Designing a minibinder against a Kordiimonas truncated hemoglobin

The target is a truncated hemoglobin from Kordiimonas, possibly a single domain of it.

Target sequence: MLDIVSVGICAPAHQAMQWTGRMSLYEQIGGKAAVDQAVVLFHAKMMADPLLNRFFDHISQDDYYRKQSWFLTTVLKGESIGAESYMRMSHKTLVRKHGLNETHFDAVASHLQSSLEDLGLEAEKVAEIVAAAASLKDAVLNR

Starting binder sequence: MSEHEETLEYFREKSREAKTRSDRLEAARMIKMYVAMQSEEKREEAEEAMKRVKNAESKEEALKAAKELERLAEEVIEELEEEEEAAQ

Predicted complex (target, then binder):
Amino acid sequence: MLDIVSVGICAPAHQAMQWTGRMSLYEQIGGKAAVDQAVVLFHAKMMADPLLNRFFDHISQDDYYRKQSWFLTTVLKGESIGAESYMRMSHKTLVRKHGLNETHFDAVASHLQSSLEDLGLEAEKVAEIVAAAASLKDAVLNR
Amino acid sequence: MSEHEETLEYFREKSREAKTRSDRLEAARMIKMYVAMQSEEKREEAEEAMKRVKNAESKEEALKAAKELERLAEEVIEELEEEEEAAQ
């Protein structure tokens, strides 16, 4: 089973907690409703991209939504310890055996940005989330 | 060896390599995230085991709780293997 589900959505939890003090990024963007919408938009963009859609062949849409909604919620609520290790472990086979590379990562990051913009988030918030995801690039690419 | 066997061996290796409390917490959280990502049914149990790792008053207590996370991961992997067999 390919663990592509976690590729596109990560934010360093400690940065989010430091900036809000009492409000996590999760709460700032609108909680469950915002996360669920972001995941739906994000999935649609990746499935429409011929560069990326093959990585999702083994996962049903419903299973993808559940896993990504849980993962994004966890990261946006500030849980950072273990996230880099998890991302490295979960993408190892994709990199070694299925050709996952920097071009794929960058495309995923672009779709994340576009999805958050479509959701109507302010540009500063979008940049914050995308930068946090980009910080995990080396872990995802196992370099 | 299968992807599932590689994943389980990786978890065991990270647990064996852990020398400090910080290392043990990192390894445990990685396993908790794996379990919670793969199994909605086991999320609460994984979170409770992780709390016990965090709040352990001794190394022995922490290791017992970490074994619980490993057991949950083994169950998840067994279920994934069963699903893959049924799909073949």
């Amino acid at each position: 089973m390919l663990d592509i589900v976690s590729v596109g959505i990560c934010a360093p939890a400690h940065q989010a907690m430091q900036w809000t003090g009492r409000m996590s990024l999760y709460e700032q963007i609108g909680g469950k409703a915002a996360v669920d919408q972001a995941v739906v938009l994000f999935h649609a963009k990746m499935m429409a991209d011929p560069l990326l859609n093959r990585f999702f062949d083994h996962i049903s849409q419903d299973d993808y939504y559940r896993k990504q909604s849980w993962f994004l919620t966890t990261v946006l609520k500030g849980e950072s310890i273990g996230a880099e290790s998890y991302m490295r472990m979960s993408h190892k086979t994709l990199v070694r055996k299925h050709g996952l590379n920097e071009t794929h990562f960058d495309a995923v990051a672009s779709h994340l940005q576009s999805s958050l913009e479509d959701l109507g988030l302010e540009a500063e918030k979008v940049a914050e989330i995308v930068a946090a995801a980009a910080s995990l690039k080396d872990a995802v690419l196992n370099r | 060896m299968s992807e599932h066997e590689e994943t389980l061996e990786y978890f065991r290796e990270k647990s064996r390599e852990a020398k400090t409390r910080s290392d043990r917490l990192e390894a445990a959280r990685m396993i908790k995230m794996y379990v919670a990502m793969q199994s909605e049914e086991k999320r609460e149990e994984a979170e409770e085991a992780m709390k016990r790792v965090k709040n352990a008053e001794s190394k022995e207590e922490a290791l017992k709780a970490a074994k619980e996370l490993e057991r949950l991961a083994e169950e998840v992997i067994e279920e994934l293997e069963e699903e893959e067999e049924a799909a073949q």

All structures and outcomes here are computed predictions, and none was measured in an experiment.

Q: The starting binder has no reliable pose on the target, so its Tyr10 and Met33 have no known partners. What does Tyr10Glu/Met33Phe do?

A: Predicted affinity increases, making this the best design so far. Glu10, in binder helix 1, lies against target Met89 and forms a salt bridge with Lys92. Phe33, in helix 2, settles among target Trp70, Phe71, Gly82, Ala83 and Tyr86. An aromatic ring plausibly suits that largely nonpolar pocket, though either edit could be responsible.

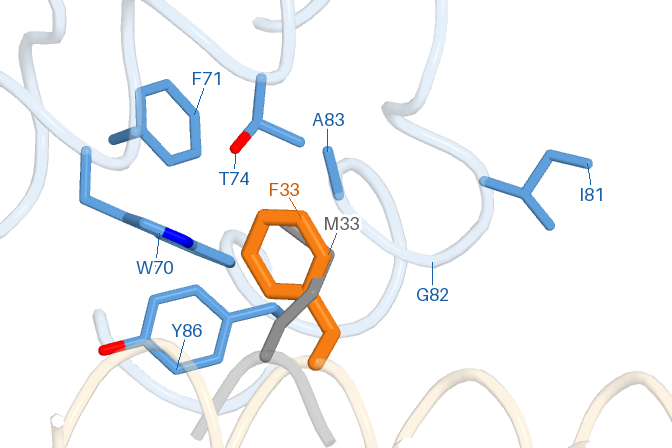
Met33Phe near target Trp70, Phe71 and Tyr86, with the old side chain gray, the new one orange and target residues blue. Here and below, any dashes link polar atoms that lie close in one sampled model; only those that persist from model to model count as bonds in the text.

Q: Binder Met37, in helix 2, packs against target Lys67, Trp70, Phe71 and Tyr86, while Glu40, in helix 3, grazes target Arg66. What follows from Met37Leu/Glu40Tyr?

A: Predicted affinity decreases sharply, and the pair is dropped. The binder can no longer be placed reliably. Branched leucine may fit less well than flexible methionine, and tyrosine removes a negative charge near the target's arginine.

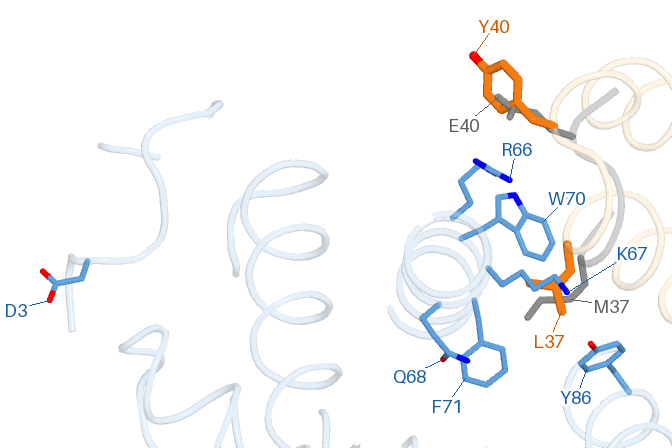
Met37Leu/Glu40Tyr with target Arg66, Lys67, Trp70, Phe71 and Tyr86.

Q: With the same binder residues and contacts as the starting point, how does Met37Tyr/Glu40Tyr fare?

A: It decreases predicted affinity and is discarded. The pose is again uncertain. Alongside Tyr40, tyrosine at 37 costs less than leucine did, but no contacts are available to say why.

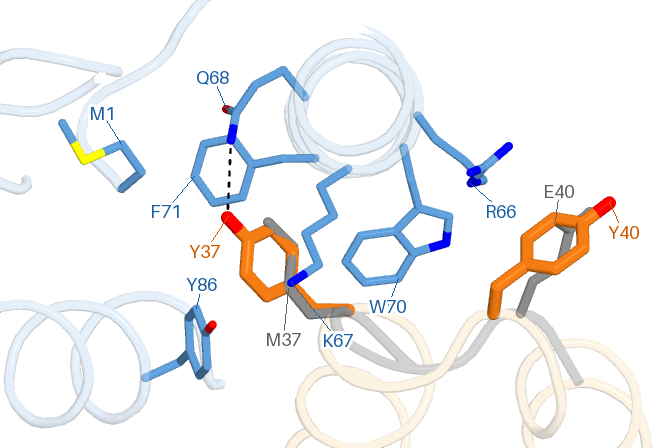
Met37Tyr/Glu40Tyr beside target Arg66, Trp70, Phe71 and Tyr86.

Q: Binder Glu10 touches target Met89 and pairs with Lys92, and binder Tyr34, in helix 2, rests on target Tyr86. What about Glu10Lys/Tyr34Arg?

A: Predicted affinity is about the same, so the best design so far stands. Lys10 finds no steady partner, Arg34 lies against target Met89, and nearby contacts shift. The salt bridge may be dispensable, or the shifts may offset its loss.

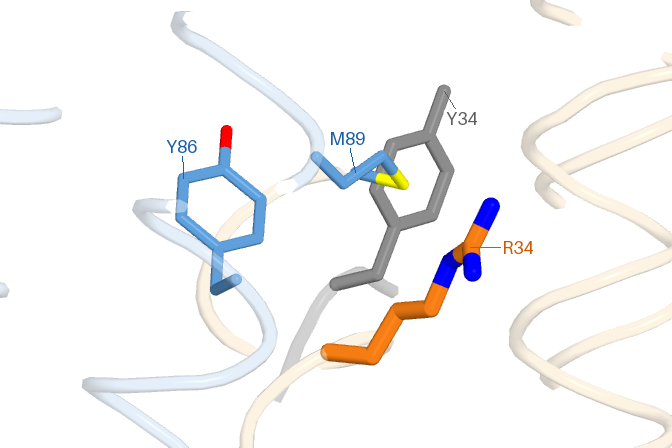
Tyr34Arg with target Tyr86 and Met89.

Q: Binder Glu3, in helix 1, brushes target Thr93, and Phe33 occupies the pocket by target Trp70, Phe71 and Tyr86. What comes of Glu3Gln/Phe33Leu?

A: There is a large decrease in predicted affinity, and neither edit is kept. No dependable pose remains. Leucine is nonpolar but lacks the broad, flat ring that this pocket may need.

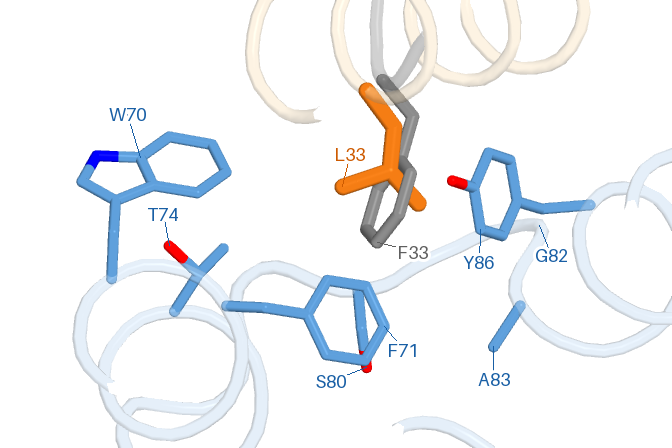
Phe33Leu among target Trp70, Phe71, Thr74 and Tyr86.

Q: Binder Glu3 lightly touches target Thr93, and Arg43, in helix 3, lies against target Trp70. How does Glu3Gln/Arg43Asn compare?

A: Predicted affinity decreases, and the trial is set aside. The pose is unresolved here too. Short asparagine may fail to reach the tryptophan, but Gln3 is common to this trial and the previous one and could contribute to both losses.

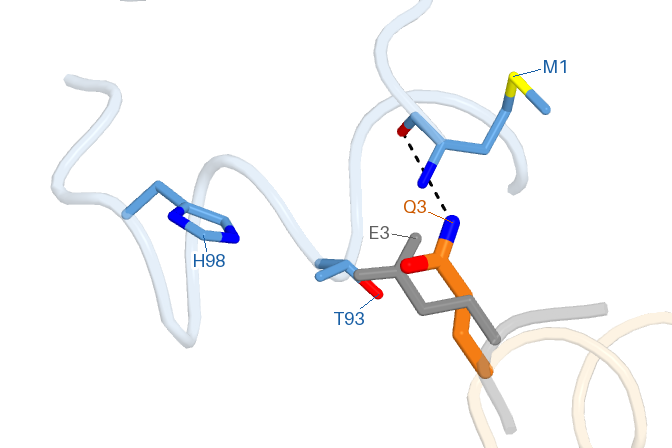
Glu3Gln near target Met1, Thr93 and His98.

Q: Binder Phe11, in helix 1, packs against target Met89, while Ala27, in helix 2, has no steady target contact. What does Phe11Met/Ala27Val do?

A: An increase in predicted affinity makes this the best design so far. Met11 still touches target Met89, and Val27 stays clear of the target. These contacts do not explain the gain.

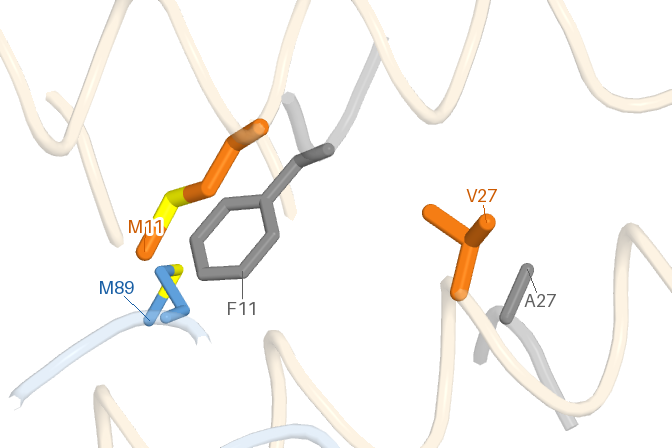
Phe11Met/Ala27Val with target Met89.

Q: Binder Glu3 now touches target Thr93 and hydrogen-bonds to His98, and Met37 lies against target Lys67, Trp70, Phe71 and Tyr86. What is the effect of Glu3His/Met37Gln?

A: Predicted affinity decreases, so the edits are dropped. His3 moves to target Met1. Gln37 keeps methionine's neighbors and adds hydrogen bonds to target Asp3, Ser6 and Tyr86. Those bonds may not repay the cost of burying a polar amide among aromatic rings, though the loss of Glu3 may also matter.

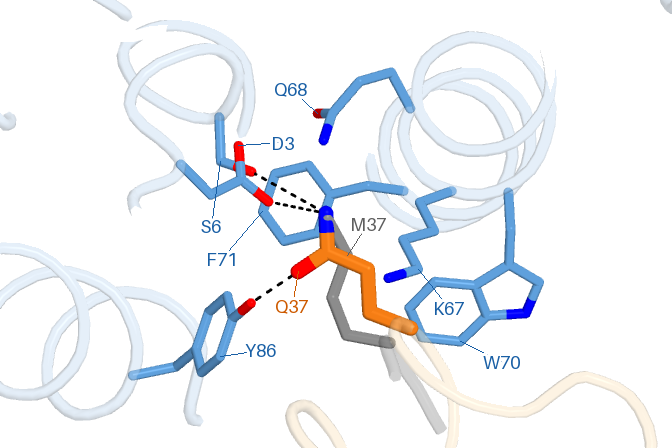
Met37Gln with target Asp3, Ser6, Trp70, Phe71 and Tyr86.

Q: Binder Arg29, in helix 2, packs against target Ile81, and Lys54, in helix 3, makes no lasting target contact. What happens with Arg29Gly/Lys54Val?

A: Predicted affinity increases greatly, and this becomes the best design so far. Gly29 only skims target Ile81 and Gly82, and Val54 remains off the interface. Binder Glu26 gains a hydrogen bond to the target's Gly82 backbone, and Glu3 gains one to Thr93. Removing a long side chain probably lets helix 2 sit closer to the target loop, although Val54's share is unknown.

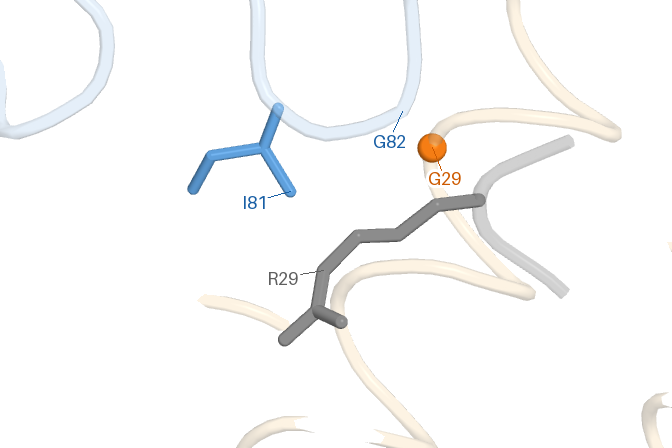
Arg29Gly beside target Ile81 and Gly82.

Q: Binder Met30, in helix 2, covers target Ser85, Tyr86 and Met89, and Glu40 now forms a salt bridge with target Arg66. What does Met30Arg/Glu40Val bring?

A: It brings a decrease in predicted affinity and is not kept. Arg30 loses target Tyr86, Val40 hardly reaches Arg66, and binder Thr7 and Glu10 leave target Met89. Both the lost charge pair and the poorer packing are plausible causes.

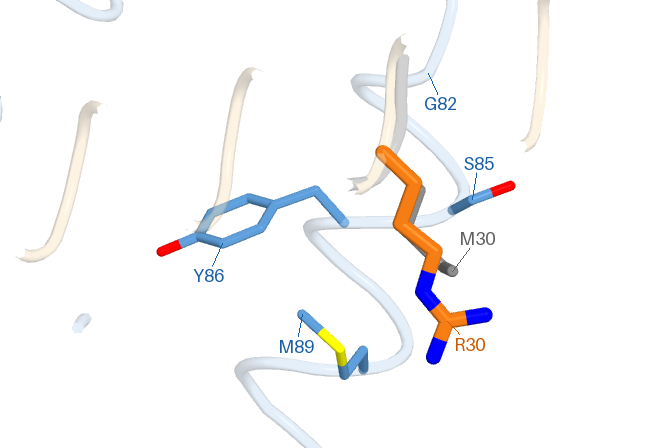
Met30Arg with target Ser85, Tyr86 and Met89.

Q: Binder Gly29 skims target Ile81 and Gly82, while Phe33's pocket now also includes target Thr74, Val75 and Ser80. How does Gly29Arg/Phe33Met fare?

A: Predicted affinity decreases steeply, and both reversions are discarded. Arg29 presses on the loop, and Met33 keeps only target Ser80, Ala83 and Tyr86. Binder Glu26 and Lys32 lose their hydrogen bonds to the loop's backbone. Likely the loop is crowded and the pocket underfilled.

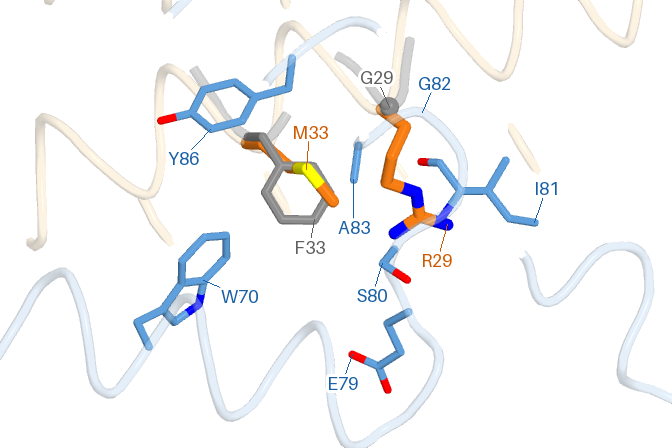
Gly29Arg/Phe33Met with target Trp70, Ile81, Gly82 and Tyr86.

Q: Binder Glu26, in helix 2, hydrogen-bonds to target Ser85 and the Gly82 backbone, and Phe33 fills its pocket. What results from Glu26Arg/Phe33Tyr?

A: Predicted affinity holds roughly level, and the best design so far is unchanged. Arg26 merely brushes target Ile81 and Gly82. Tyr33 keeps most of the pocket contacts and hydrogen-bonds to the target's Glu79 backbone. The ring seems to be what counts, and the new bond may offset those lost.

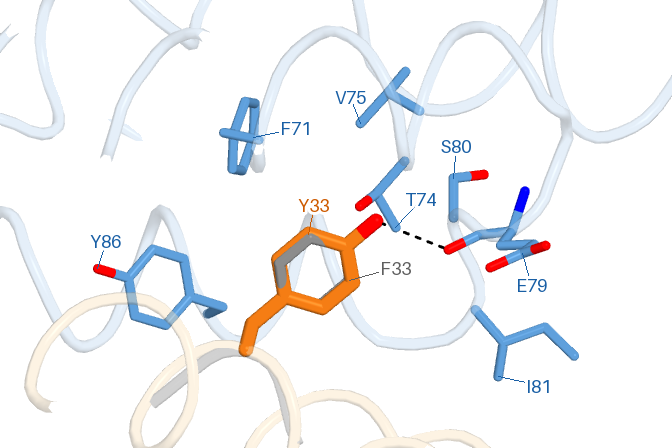
Phe33Tyr among target Phe71, Thr74, Val75, Glu79 and Tyr86.

Q: Binder Met37 packs against target Lys67, Trp70, Phe71 and Tyr86, and Arg43 against target Trp70. What about Met37Ala/Arg43His?

A: The pair decreases predicted affinity and is left behind. Both new residues make only glancing contact, and binder Glu47 also comes off target Trp70. The shorter side chains probably leave this aromatic surface poorly covered.

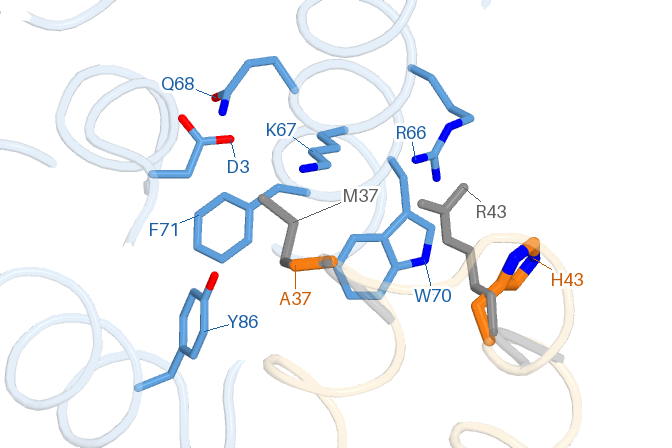
Met37Ala/Arg43His near target Lys67, Trp70, Phe71 and Tyr86.

Q: Neither binder Val35, in helix 2, nor Ala62, in helix 4, steadily touches the target. What does Val35Ile/Ala62Leu do?

A: Predicted affinity is essentially unchanged, and the edits are not adopted. Both positions remain off the interface, which probably explains the tolerance. Elsewhere, binder Leu25 gains contact with target Ile81, and Glu3 leaves target Thr93.

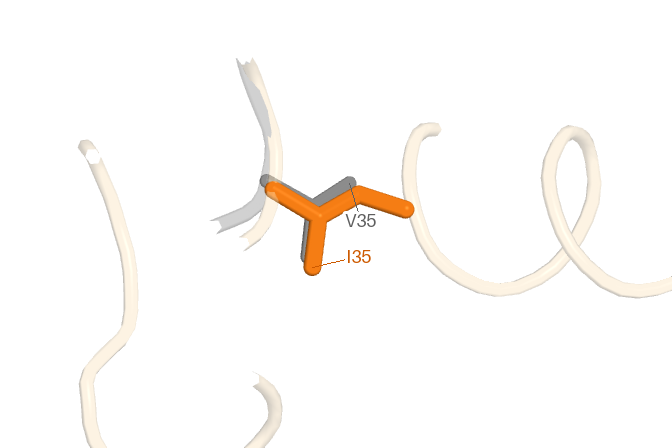
Val35Ile, with no target residue near enough to draw.

Q: Binder Gly29 lies just beside target Ile81 and Gly82, and Glu40 pairs with target Arg66. What follows from Gly29Tyr/Glu40Tyr?

A: The decrease in predicted affinity is large, and the pair is dropped. Tyr29 contacts target Ile81, and Tyr40 touches Arg66 without a salt bridge. As with Arg29, binder Glu26 and Lys32 lose their bonds to the loop, suggesting that bulk at 29 holds the helix away.

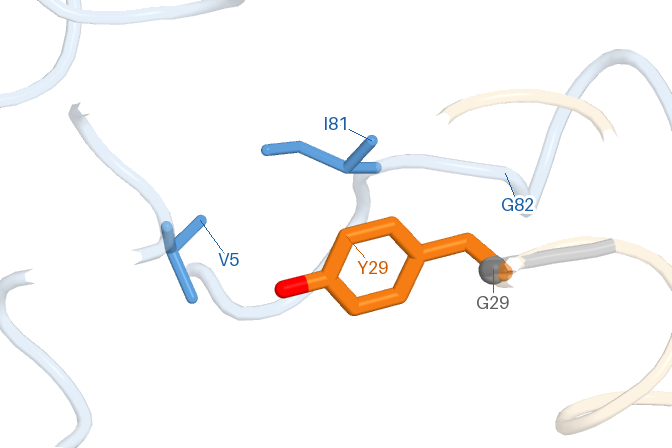
Gly29Tyr with target Val5, Ile81 and Gly82.

Q: Binder Met11 now only grazes target Met89, while Met30 covers target Ser85, Tyr86 and Met89. How does Met11Ala/Met30Tyr compare?

A: Predicted affinity decreases, so both methionines stay. Ala11 loses touch with the target, and Tyr30 keeps the same partners. A rigid ring may fit less comfortably at 30, but the contacts give no clear cause.

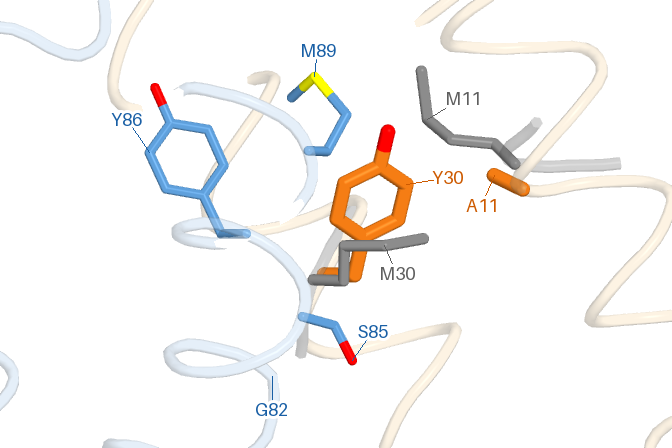
Met11Ala/Met30Tyr beside target Ser85, Tyr86 and Met89.

Q: Binder Met30 and Met37 both touch target Tyr86, the former toward Met89 and the latter toward Trp70 and Phe71. What comes of Met30Phe/Met37Pro?

A: Predicted affinity again decreases, and neither edit is carried forward. Phe30 retains its partners, but Pro37 loses target Phe71 and Tyr86, and binder Glu40's salt bridge disappears. Proline is short and may also distort the end of helix 2.

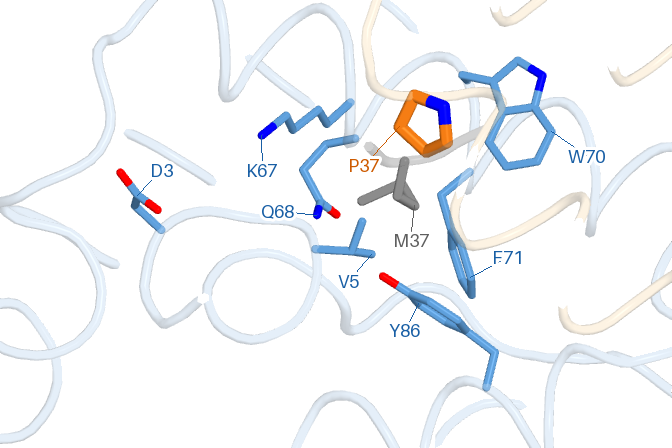
Met37Pro with target Val5, Lys67, Trp70, Phe71 and Tyr86.

Q: Binder Met30 spans target Ser85, Tyr86 and Met89, and Ala36, in helix 2, sits against target Trp70. What is the effect of Met30Ser/Ala36Tyr?

A: Predicted affinity decreases by a wide margin, and the edits are discarded. Ser30 does not reach target Met89. Tyr36 touches target Trp70, but binder Phe33 and Met37 lose it, and binder Arg43 approaches the like-charged target Arg66. The larger residue at 36 may wedge the surfaces apart.

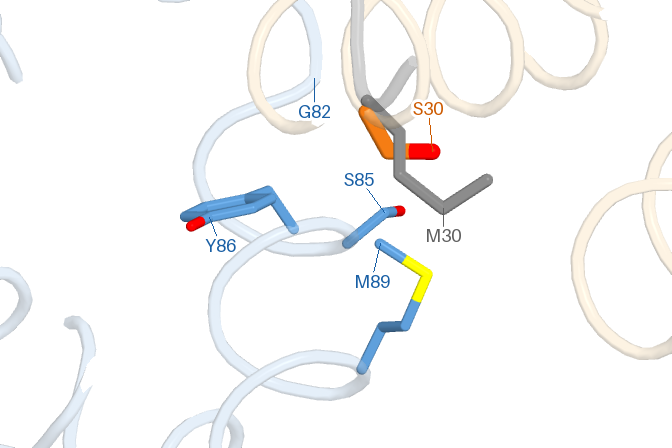
Met30Ser with target Ser85, Tyr86 and Met89.

The best design overall carries Tyr10Glu/Phe11Met/Ala27Val/Arg29Gly/Met33Phe/Lys54Val. Its predicted affinity is far above that of the start, and its modelled interface is well defined.

Final binder sequence: MSEHEETLEEMREKSREAKTRSDRLEVAGMIKFYVAMQSEEKREEAEEAMKRVVNAESKEEALKAAKELERLAEEVIEELEEEEEAAQ

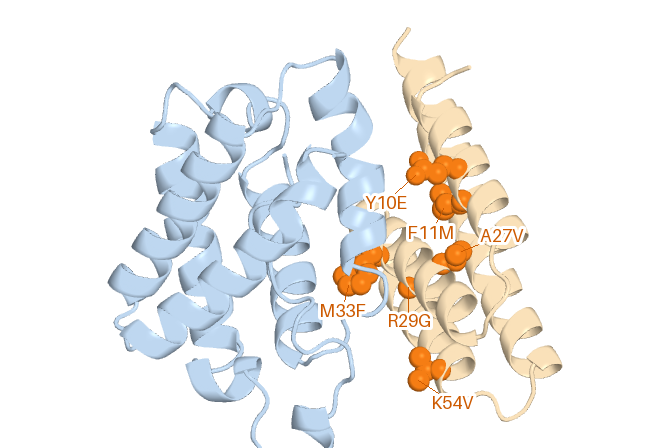
The final complex, with the target pale blue, the binder pale orange and side chains that differ from the start as orange spheres.

The predictions favor a binder whose helix 2 lies close against the target's Trp70, Phe71 and Tyr86. Binder position 33 wants an aromatic ring, phenylalanine or possibly tyrosine. Flexible, nonpolar methionine is favored at 37, against those same rings, and at 30, reaching target Met89. Glycine at 29 and alanine at 36 appear to leave room for the target's loop and Trp70.

Around this core, the predictions favor keeping binder Glu40 near target Arg66 and Arg43 against Trp70. The polar contacts of binder Glu3, Glu10 and Glu26 seem more negotiable, since each was lost in a trial with little predicted change. The things to avoid are bulk at 29 or 36, loss of the ring at 33, and short, polar or rigid replacements for Met30 and Met37. Because every trial paired its edits, these preferences are inferences from patterns across trials.